The target is a SnoaL-like domain-containing protein from Streptosporangiales, and the sequence used may represent just one of its domains. The binding site combines helical and strand surfaces with neighbouring loops, and the binder is a 118-residue nanobody.

Target sequence: MKEHMMSREVAKEPRDLSRLFFERVNAGDVGGVVELFEPDAVSRFPDGTLAVGHDQLRAAFEELVASGVEFSAVDDRPSLVNGDLAMTSRHLPIGDVPVEVARRQADGSWRWVLDWANVLTS

Starting nanobody: QVQLVESGGGLVQPGGSLRLSCVDSRSISRFYVHNWYRQAPGKERELVAALRADGRTNYADSVKGRFTISRDNAKNTVYLQMRDLKPEDTAVYYCNLIAPYRGVVEPWGQGTQVTVSS

The predicted pose of the binder on its target:
């Protein structure tokens, strides 16, 4: 596989994922955003819809990048790590709490496998 | 580049009603929460109402039951219907959006003045 050789930074720790996500969205790098997720990852978006796998994630993140918004970072809460699984989260100013599950890859980097935009939804 | 445009403010007597509009040049997105904030002179901005992408709404306690947030997707417009207005509601009202995945998006408009006085 040669995709990694094109010099994108990998997430060395689980909390790198959130930083890289916003950096790549702000740069318009949809391919780089999708690479933060495993090929079969599932995201639940704020509207309650799902994206399953890279094709659906790419389509959703093309919408996000096309909107032209630039995100300011919000610091992650400390990650919870058990072996090759981690839980990442943050508290947004509006009160939402996005939570993700990340998995350690064979090369030691991390990718998201599950992404829930706000776990406080009833 | 990104711009939210507020309108609909004005001078109104106590007990009156106004409807504020916020035009968002983008399509309604699965990623965003549209908010109304207000700021009175010398005070911090406070959240008044939020409309989430899934249709759920949240309101500040001080406006609950009196204010309603809604949207018209065909017009890319979010509304704040204000009823039973009180002098305490006097402020500049701003719309804003937040991407809930991570981070605060800061496209603030110029705001629209609401003045409630007898």
């Amino acid at each position: 596989m040669k995709e990694h050789m094109m010099s994108r930074e990998v997430a060395k720790e689980p909390r790198d994922l959130s930083r890289l996500f916003f950096e790549r969205v702000n740069a318009g790098d949809v391919g780089g955003v999708v690479e933060l997720f495993e090929p079969d990852a599932v995201s639940r978006f704020p509207d309650g819809t799902l994206a399953v796998g890279h094709d659906q994630l790419r389509a959703a993140f093309e919408e996000l990048v096309a909107s032209g918004v630039e995100f300011s970072a919000v610091d992650d809460r400390p990650s919870l790590v058990n072996g090759d699984l981690a839980m990442t989260s943050r508290h947004l100013p509006i009160g939402d709490v996005p939570v993700e599950v990340a998995r350690r890859q064979a090369d030691g980097s991390w990718r998201w496998v599950l992404d829930w935009a706000n776990v406080l939804t009833s | 580049q990104v711009q939210l445009v507020e309108s609909g403010g004005g001078l109104v007597q106590p007990g009156g009603s106004l409807r504020l509009s916020c035009v968002d040049s983008r399509s309604i997105s699965r990623f965003y929460v549209h908010n109304w904030y207000r700021q009175a002179p010398g005070k911090e901005r406070e959240l008044v109402a939020a409309l989430r992408a899934d249709g759920r709404t949240n309101y500040a306690d001080s406006v609950k039951g009196r204010f309603t947030i809604s949207r018209d997707n065909a017009k890319n417009t979010v509304y704040l219907q204000m009823r039973d207005l009180k002098p305490e509601d006097t402020a500049v009202y701003y719309c804003n959006l937040i991407a809930p995945y991570r981070g605060v998006v800061e496209p603030w408009g110029q705001g629209t003045q609401v003045t409630v006085s007898s």

All structures and outcomes are computational predictions, and none has been tested experimentally. Numbering runs sequentially along each chain, without an antibody scheme. Changed residues belong to the nanobody, and their contact partners to the target. Each trial modifies the incumbent, the best design so far, which stays unless replaced.

## Trial 1: Arg30Lys/Tyr101Asp

Arg30, in CDR1, contacts target Phe45 and Asp47 and forms a salt bridge with Glu63. Tyr101, in CDR3, packs against Phe21 and Asp115. For the Arg30Lys/Tyr101Asp variant, binding probably deteriorates. The model cannot place it reliably, though replacing a ring with a carboxylate near Asp115 is a plausible cost.

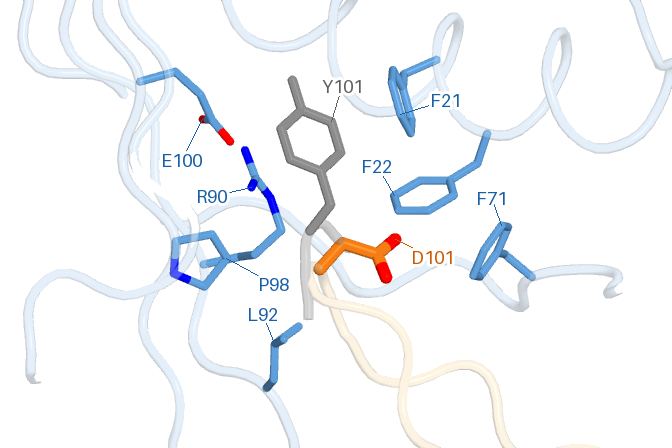
Tyr101Asp laid onto the earlier pose near target Phe21, Phe22 and Glu100, with the old side chain gray, the new orange and the target blue. Only one of the repeated predictions is pictured each time, with dashes for its possible hydrogen bonds; only those that persist from model to model count as bonds in the text.

## Trial 2: Tyr32Phe/Ala99Arg

Tyr32, in CDR1, hydrogen-bonds to target Ser67 and packs against Val69 and Phe71, while CDR3's Ala99 also meets Phe71. This variant's predicted binding roughly parallels the incumbent's, and neither change is kept. Phe32 only grazes Ser67, and Arg99 retains Phe71. The hydroxyl may be dispensable, or the changes may cancel.

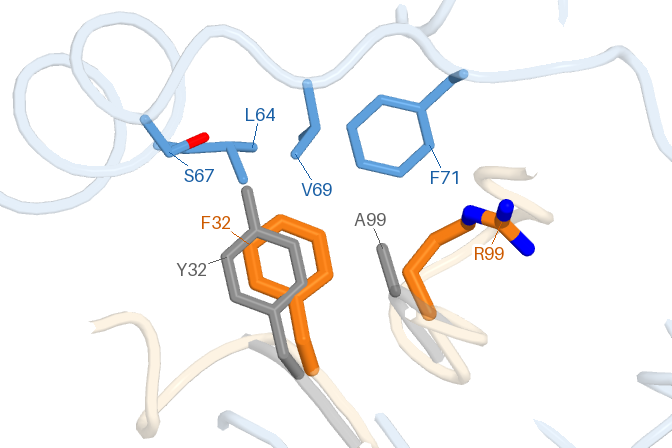
Tyr32Phe/Ala99Arg beside target Ser67, Val69 and Phe71.

## Trial 3: Tyr32Phe/Val105Ala

Tyr32 and CDR3's Val105 both rest on target Val69 and Phe71. With Tyr32Phe/Val105Ala, predicted binding improves greatly, and the variant becomes the incumbent. Phe32 packs against Leu64 and Val69, while Ala105 keeps valine's partners. The smaller side chain may let the ring settle onto this hydrophobic patch, which would explain the contrast with trial 2.

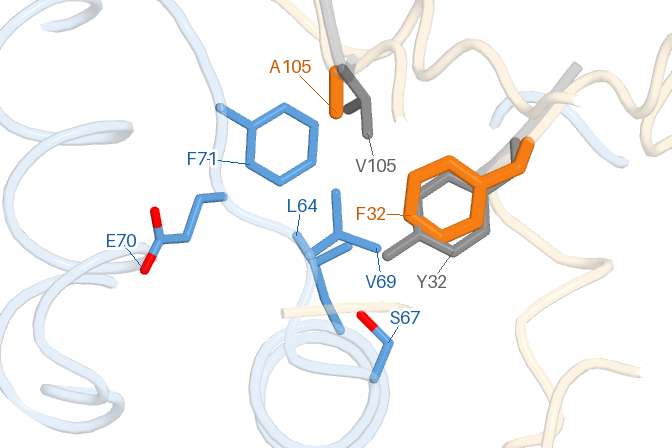
Tyr32Phe/Val105Ala beside target Leu64, Val69 and Phe71.

## Trial 4: Asp54Glu/Tyr101Ser

Asp54, in CDR2, touches target Asp47. Tyr101 now lies among Phe21, Phe45, Pro46, Phe61 and Ala117 and hydrogen-bonds to Asp115. Judged against the incumbent, Asp54Glu/Tyr101Ser confers diminished predicted binding. Glu54 keeps its partner, but Ser101 packs only against Pro98 and Ala117, probably leaving the aromatic pocket underfilled.

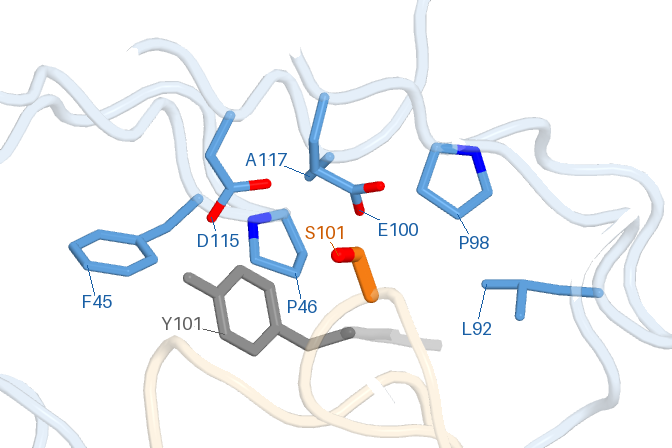
Tyr101Ser beside target Phe45, Pro46, Asp115 and Ala117.

## Trial 5: Arg30Ile/Pro100Arg

Arg30 packs against target Phe45 and makes polar contacts with Asp47, Thr49 and Glu63; Pro100, in CDR3, touches Ile94 and Asp96. For this variant, binding probably deteriorates. Arg100 gains a salt bridge with Asp96, but Ile30 retains only packing. Losing the positive charge beside Glu63 may outweigh the gain.

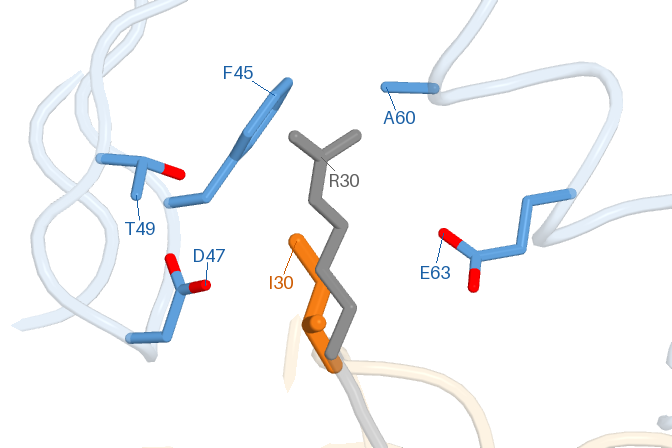
Arg30Ile beside target Phe45, Asp47, Thr49 and Glu63.

## Trial 6: Arg30Ile/Ala99Leu

The Arg30 change recurs, now with a replacement for Ala99, which touches target Phe71. The variant is predicted to underperform the incumbent. Leu99 additionally reaches Phe22 and Leu64, and Ile30 hydrogen-bonds through its backbone to Asp47 and Glu63. The missing salt bridge, shared with trial 5, is again a likely cost.

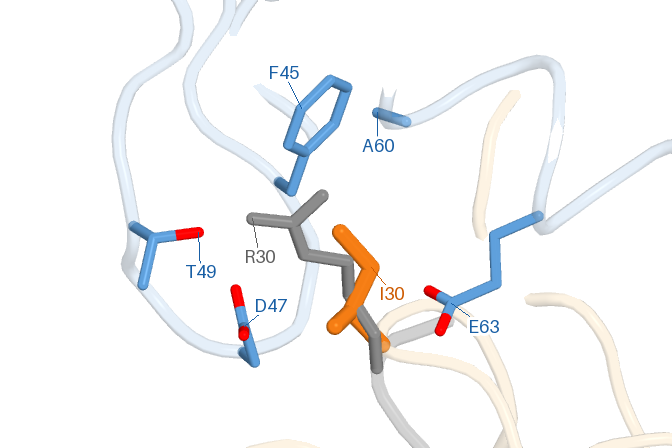
Arg30Ile beside target Asp47, Ala60 and Glu63.

## Trial 7: Phe32Met/Tyr101Phe

Phe32 packs against target Leu64 and Val69, and Tyr101 offers its hydroxyl to Asp115. With Phe32Met/Tyr101Phe, predicted binding weakens sharply. Met32 exchanges Leu64 for Phe71, while Phe101 stays among the aromatic residues but cannot hydrogen-bond to Asp115. Either loss could matter, and hydrophobicity alone seems insufficient.

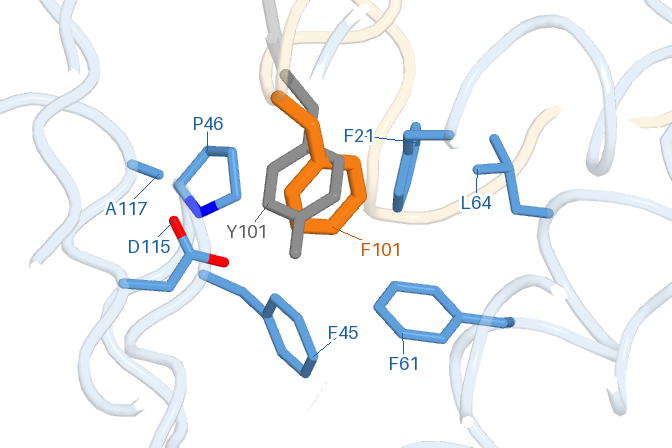
Tyr101Phe beside target Phe21, Phe45, Phe61 and Asp115.

## Trial 8: Ala53Pro/Pro100Arg

Ala53, in CDR2, lies against target Pro46 and Asp47, and Pro100 against Ile94 and Asp96. Judged against the incumbent, Ala53Pro/Pro100Arg confers improved predicted binding, and both changes are carried forward. Pro53 keeps the same partners and may stiffen its loop. Arg100 packs against Pro46 and Ile94 and takes over the Asp96 salt bridge from nanobody Arg52. Unlike in trial 5, Arg30 remains, which may let this pairing pay off.

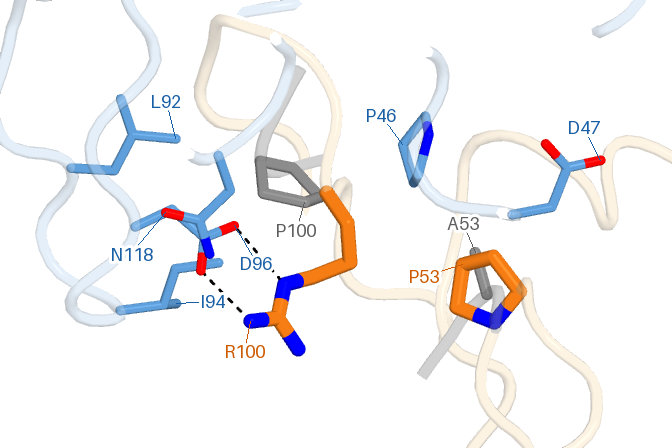
Ala53Pro/Pro100Arg beside target Pro46, Asp47, Ile94 and Asp96.

## Trial 9: Phe32Leu/Gly103Asn

Phe32 sits on target Leu64 and Val69, whereas CDR3's Gly103 only brushes Phe22, Phe71 and Leu92. For this variant, binding probably deteriorates severely. The nanobody shifts, Leu32 scarcely reaches Val69, and Asn103 finds no lasting partner. Leucine may cover the patch poorly, or the loop may need glycine's flexibility.

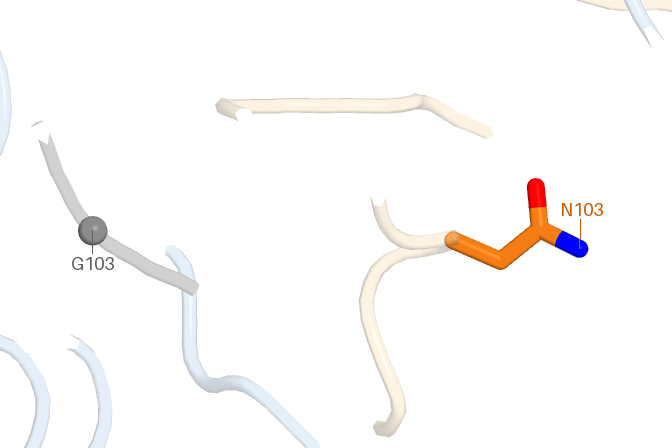
Gly103Asn, with the old binder laid onto the new pose and no target residue near enough to draw.

## Trial 10: Phe32Tyr/Ala105Gly

Phe32 contacts target Leu64 and Val69, and Ala105 contacts Phe71. The Phe32Tyr/Ala105Gly variant is predicted to underperform the incumbent by a wide margin. Tyr32 regains the Ser67 hydrogen bond but leaves Leu64, and Gly105 makes only glancing contact. Both changes plausibly erode the hydrophobic packing.

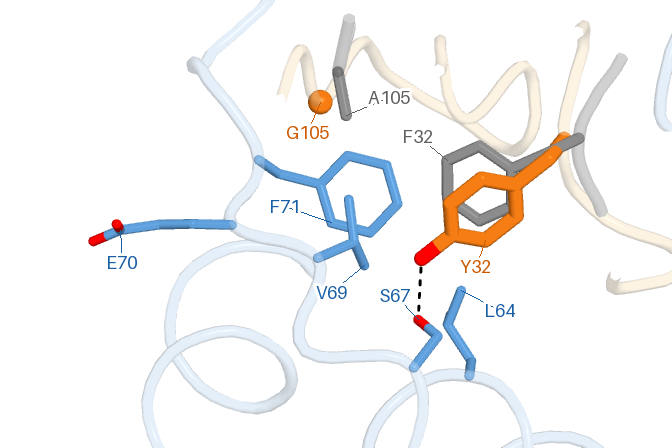
Phe32Tyr/Ala105Gly beside target Leu64, Ser67, Val69 and Phe71.

## Trial 11: Pro53Glu/Tyr101Asn/Arg102His

Pro53 touches target Pro46 and Asp47, and Tyr101 fills the aromatic pocket. Arg102, in CDR3, packs against Phe21, Phe22 and Trp112 and forms salt bridges with Glu100 and Asp115, despite nearby Arg90. With these changes, predicted binding weakens markedly. The pose moves, Asn101 makes only faint contacts, His102 loses the salt bridges, and Glu53 sits against like-charged Asp47. Any of these could contribute.

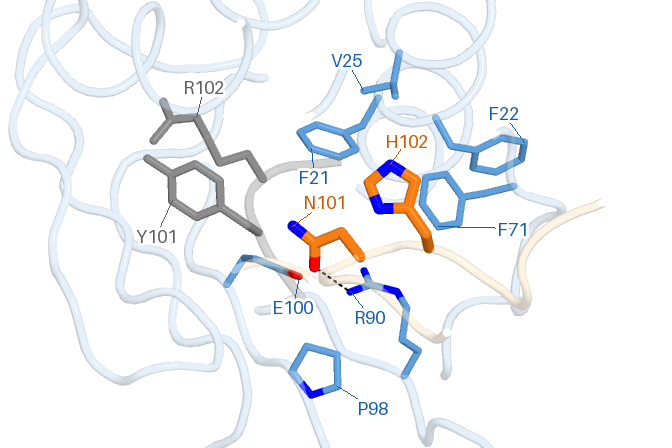
Tyr101Asn/Arg102His near target Phe21, Phe22 and Glu100, with the old binder laid onto the new pose.

## Trial 12: Ile28Ser/Arg30Ile/Arg100Gly

Ile28, in CDR1, touches target Ser67, while Arg30 and Arg100 form salt bridges with Asp47 and Asp96 respectively. Judged against the incumbent, this combination confers diminished predicted binding. Ser28 hydrogen-bonds to Glu63, Ile30 merely packs, and Gly100 is almost out of contact. Although nanobody Arg52 recovers Asp96, removing both arginines from acidic surroundings probably costs more.

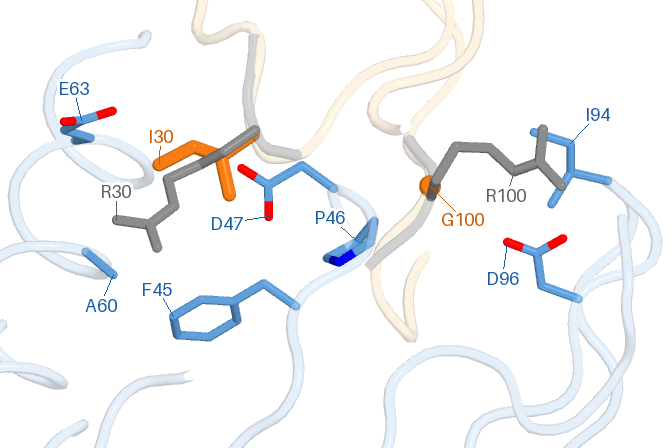
Arg30Ile/Arg100Gly beside target Pro46, Asp47, Glu63 and Asp96.

## Trial 13: Leu97Arg/Tyr101His

Leu97, in CDR3, grazes target Val69, and Tyr101 spans the pocket from Phe45 to Asp115. For the Leu97Arg/Tyr101His variant, binding probably deteriorates. In an altered pose, Arg97 hydrogen-bonds to the Ser67 backbone and His101 moves to Phe22, Phe71 and Leu92. The smaller, more polar ring may be unable to hold tyrosine's place.

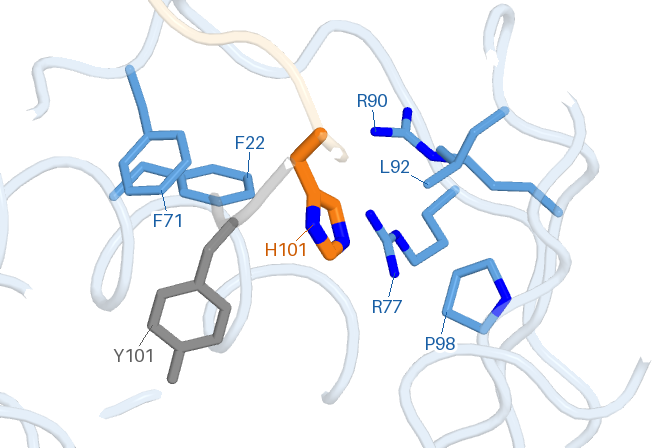
Tyr101His near target Phe22, Phe71 and Leu92, with the old binder laid onto the new pose.

## Trial 14: Phe32Tyr/Pro53Ala

These changes restore starting residues where Phe32 meets target Leu64 and Val69, and Pro53 meets Pro46 and Asp47. The variant's predicted binding falls far below the incumbent's. Tyr32 again trades Leu64 for Ser67, and Ala53 hardly touches Asp47. Together with trial 10, this suggests that the hydroxyl draws the ring away from a better position, though lost proline packing may also count.

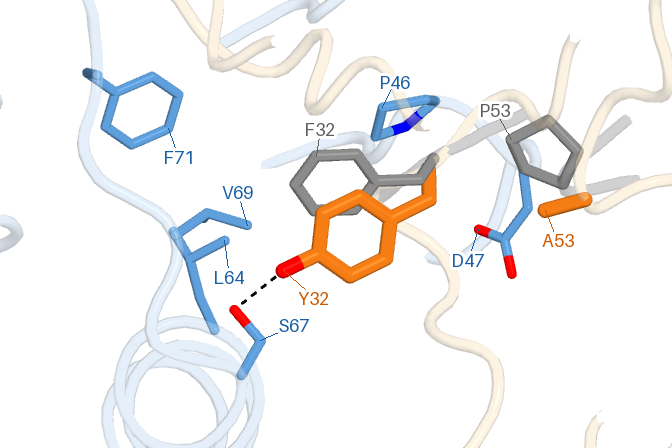
Phe32Tyr/Pro53Ala beside target Pro46, Asp47, Leu64 and Ser67.

## Trial 15: Ile28Arg/Arg102Lys/Ala105Met

Ile28 touches target Ser67, Arg102 pairs with Glu100 and Asp115, and Ala105 touches Phe71. With these changes, predicted binding weakens. Arg28 packs against Glu63, Lys102 preserves the salt bridges but loses Phe22, and Met105 moves to Val69 and Glu70. Nanobody Val2 also loses Gly68 and Val69, so methionine may crowd this edge.

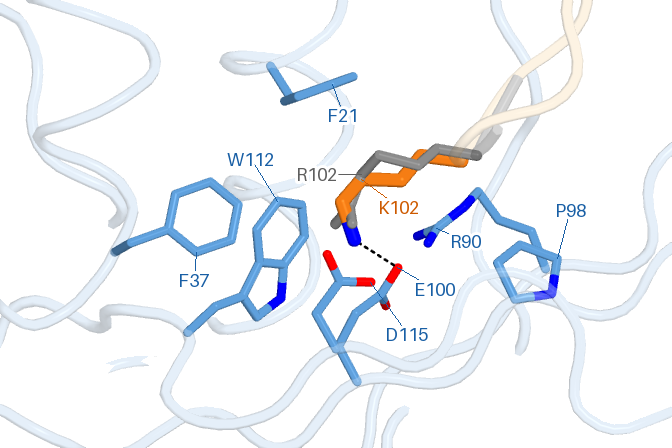
Arg102Lys beside target Phe21, Glu100, Trp112 and Asp115.

## Trial 16: Phe31Tyr/Gly103Val

Phe31, in CDR1, packs against target Phe45, Ala60 and Leu64, while Gly103 lightly touches Phe22, Phe71 and Leu92. Judged against the incumbent, Phe31Tyr/Gly103Val confers greatly diminished predicted binding. Yet Tyr31 hydrogen-bonds to the Ala60 backbone and Val103 packs against Phe21, Phe22 and Phe71. These contacts do not explain the result; strain from replacing glycine is one possibility.

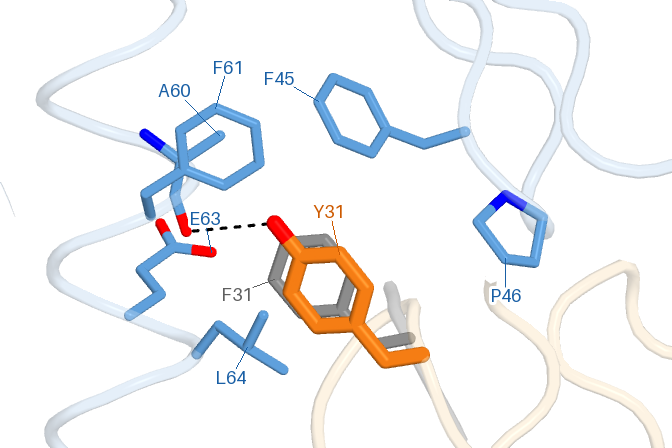
Phe31Tyr beside target Phe45, Ala60 and Leu64.

## Trial 17: Ile28Ser/Val33Ser/Ile98Leu

Ile28 touches target Ser67, CDR1's Val33 has no persistent partner, and CDR3's Ile98 packs against Ile94. For this variant, binding probably improves, and it becomes the incumbent. Ser28 hydrogen-bonds to Glu63, Ser33 remains unengaged, and Leu98 keeps Ile94. The hydrogen bond, also seen in trial 12, may help now that Arg30 and Arg100 are retained, but no change is isolated.

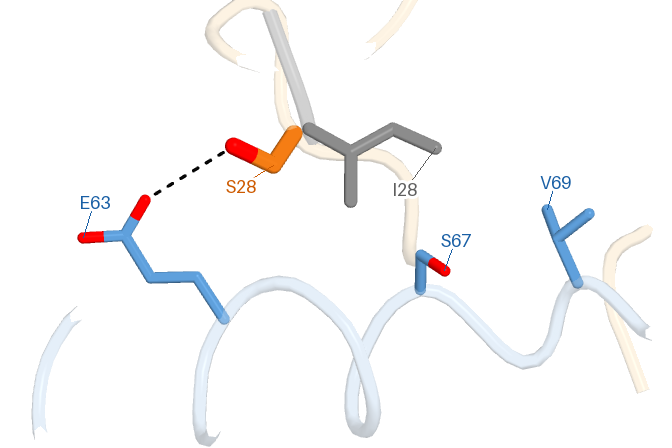
Ile28Ser beside target Glu63, Ser67 and Val69.

## Trial 18: Pro53Arg/Arg56His/Gly103Pro

Pro53 rests on target Pro46 and Asp47, CDR2's Arg56 skims Thr121, and Gly103 lies loosely beside Phe22 and Phe71. The variant is predicted to underperform the incumbent substantially. Arg53 and His56 keep their predecessors' partners, but Pro103 loses contact, the pose shifts, and Ser28's hydrogen bond to Glu63 disappears. Proline may impose an unsuitable shape on CDR3.

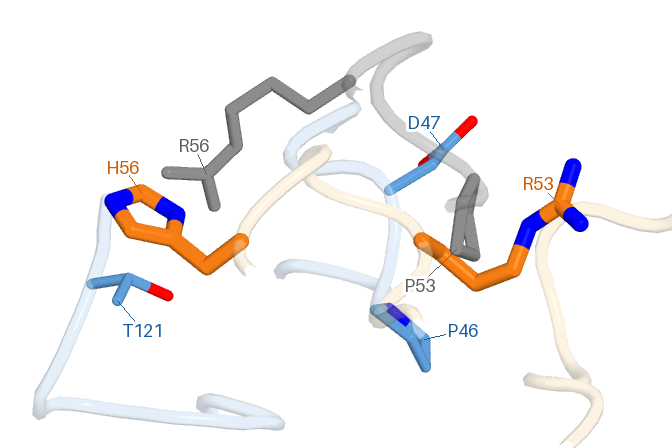
Pro53Arg/Arg56His beside target Pro46, Asp47 and Thr121.

## The resulting design

The best design comes from trial 17 and carries Ile28Ser/Tyr32Phe/Val33Ser/Ala53Pro/Ile98Leu/Pro100Arg/Val105Ala. Its interface is modelled with confidence, and its predicted binding far exceeds that of the starting nanobody.

Final nanobody: QVQLVESGGGLVQPGGSLRLSCVDSRSSSRFFSHNWYRQAPGKERELVAALRPDGRTNYADSVKGRFTISRDNAKNTVYLQMRDLKPEDTAVYYCNLLARYRGVAEPWGQGTQVTVSS

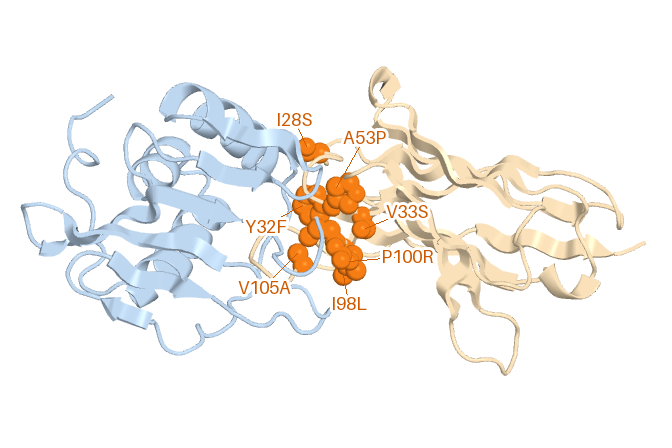
The final complex, with the target pale blue, the nanobody pale orange and side chains that differ from the start as orange spheres.

## What the target favors

The predictions favor aromatic anchors flanked by positive charges, although every trial combines changes and individual assignments remain inferences. Nanobody Tyr101 fills the pocket formed by target Phe21, Phe45 and Phe61 while hydrogen-bonding to Asp115. Phe31 and Phe32 cover the hydrophobic surface running from target Phe45 through Leu64 to Val69 and Phe71, with a small alanine at nanobody position 105 alongside.

Arginine is favored at nanobody position 30, facing target Asp47 and Glu63; at 100, facing Asp96; and at 102, facing Glu100 and Asp115. Nanobody Pro53 suits target Pro46 and Asp47, and Ser28 supplies a hydrogen bond to Glu63.

The predictions argue against replacing Tyr101 or Gly103, removing the charge at 30, placing tyrosine or an aliphatic residue at 32, and using glycine or a long side chain at 105. Added contacts alone are a poor guide, since several variants gain them and are still predicted to bind less well.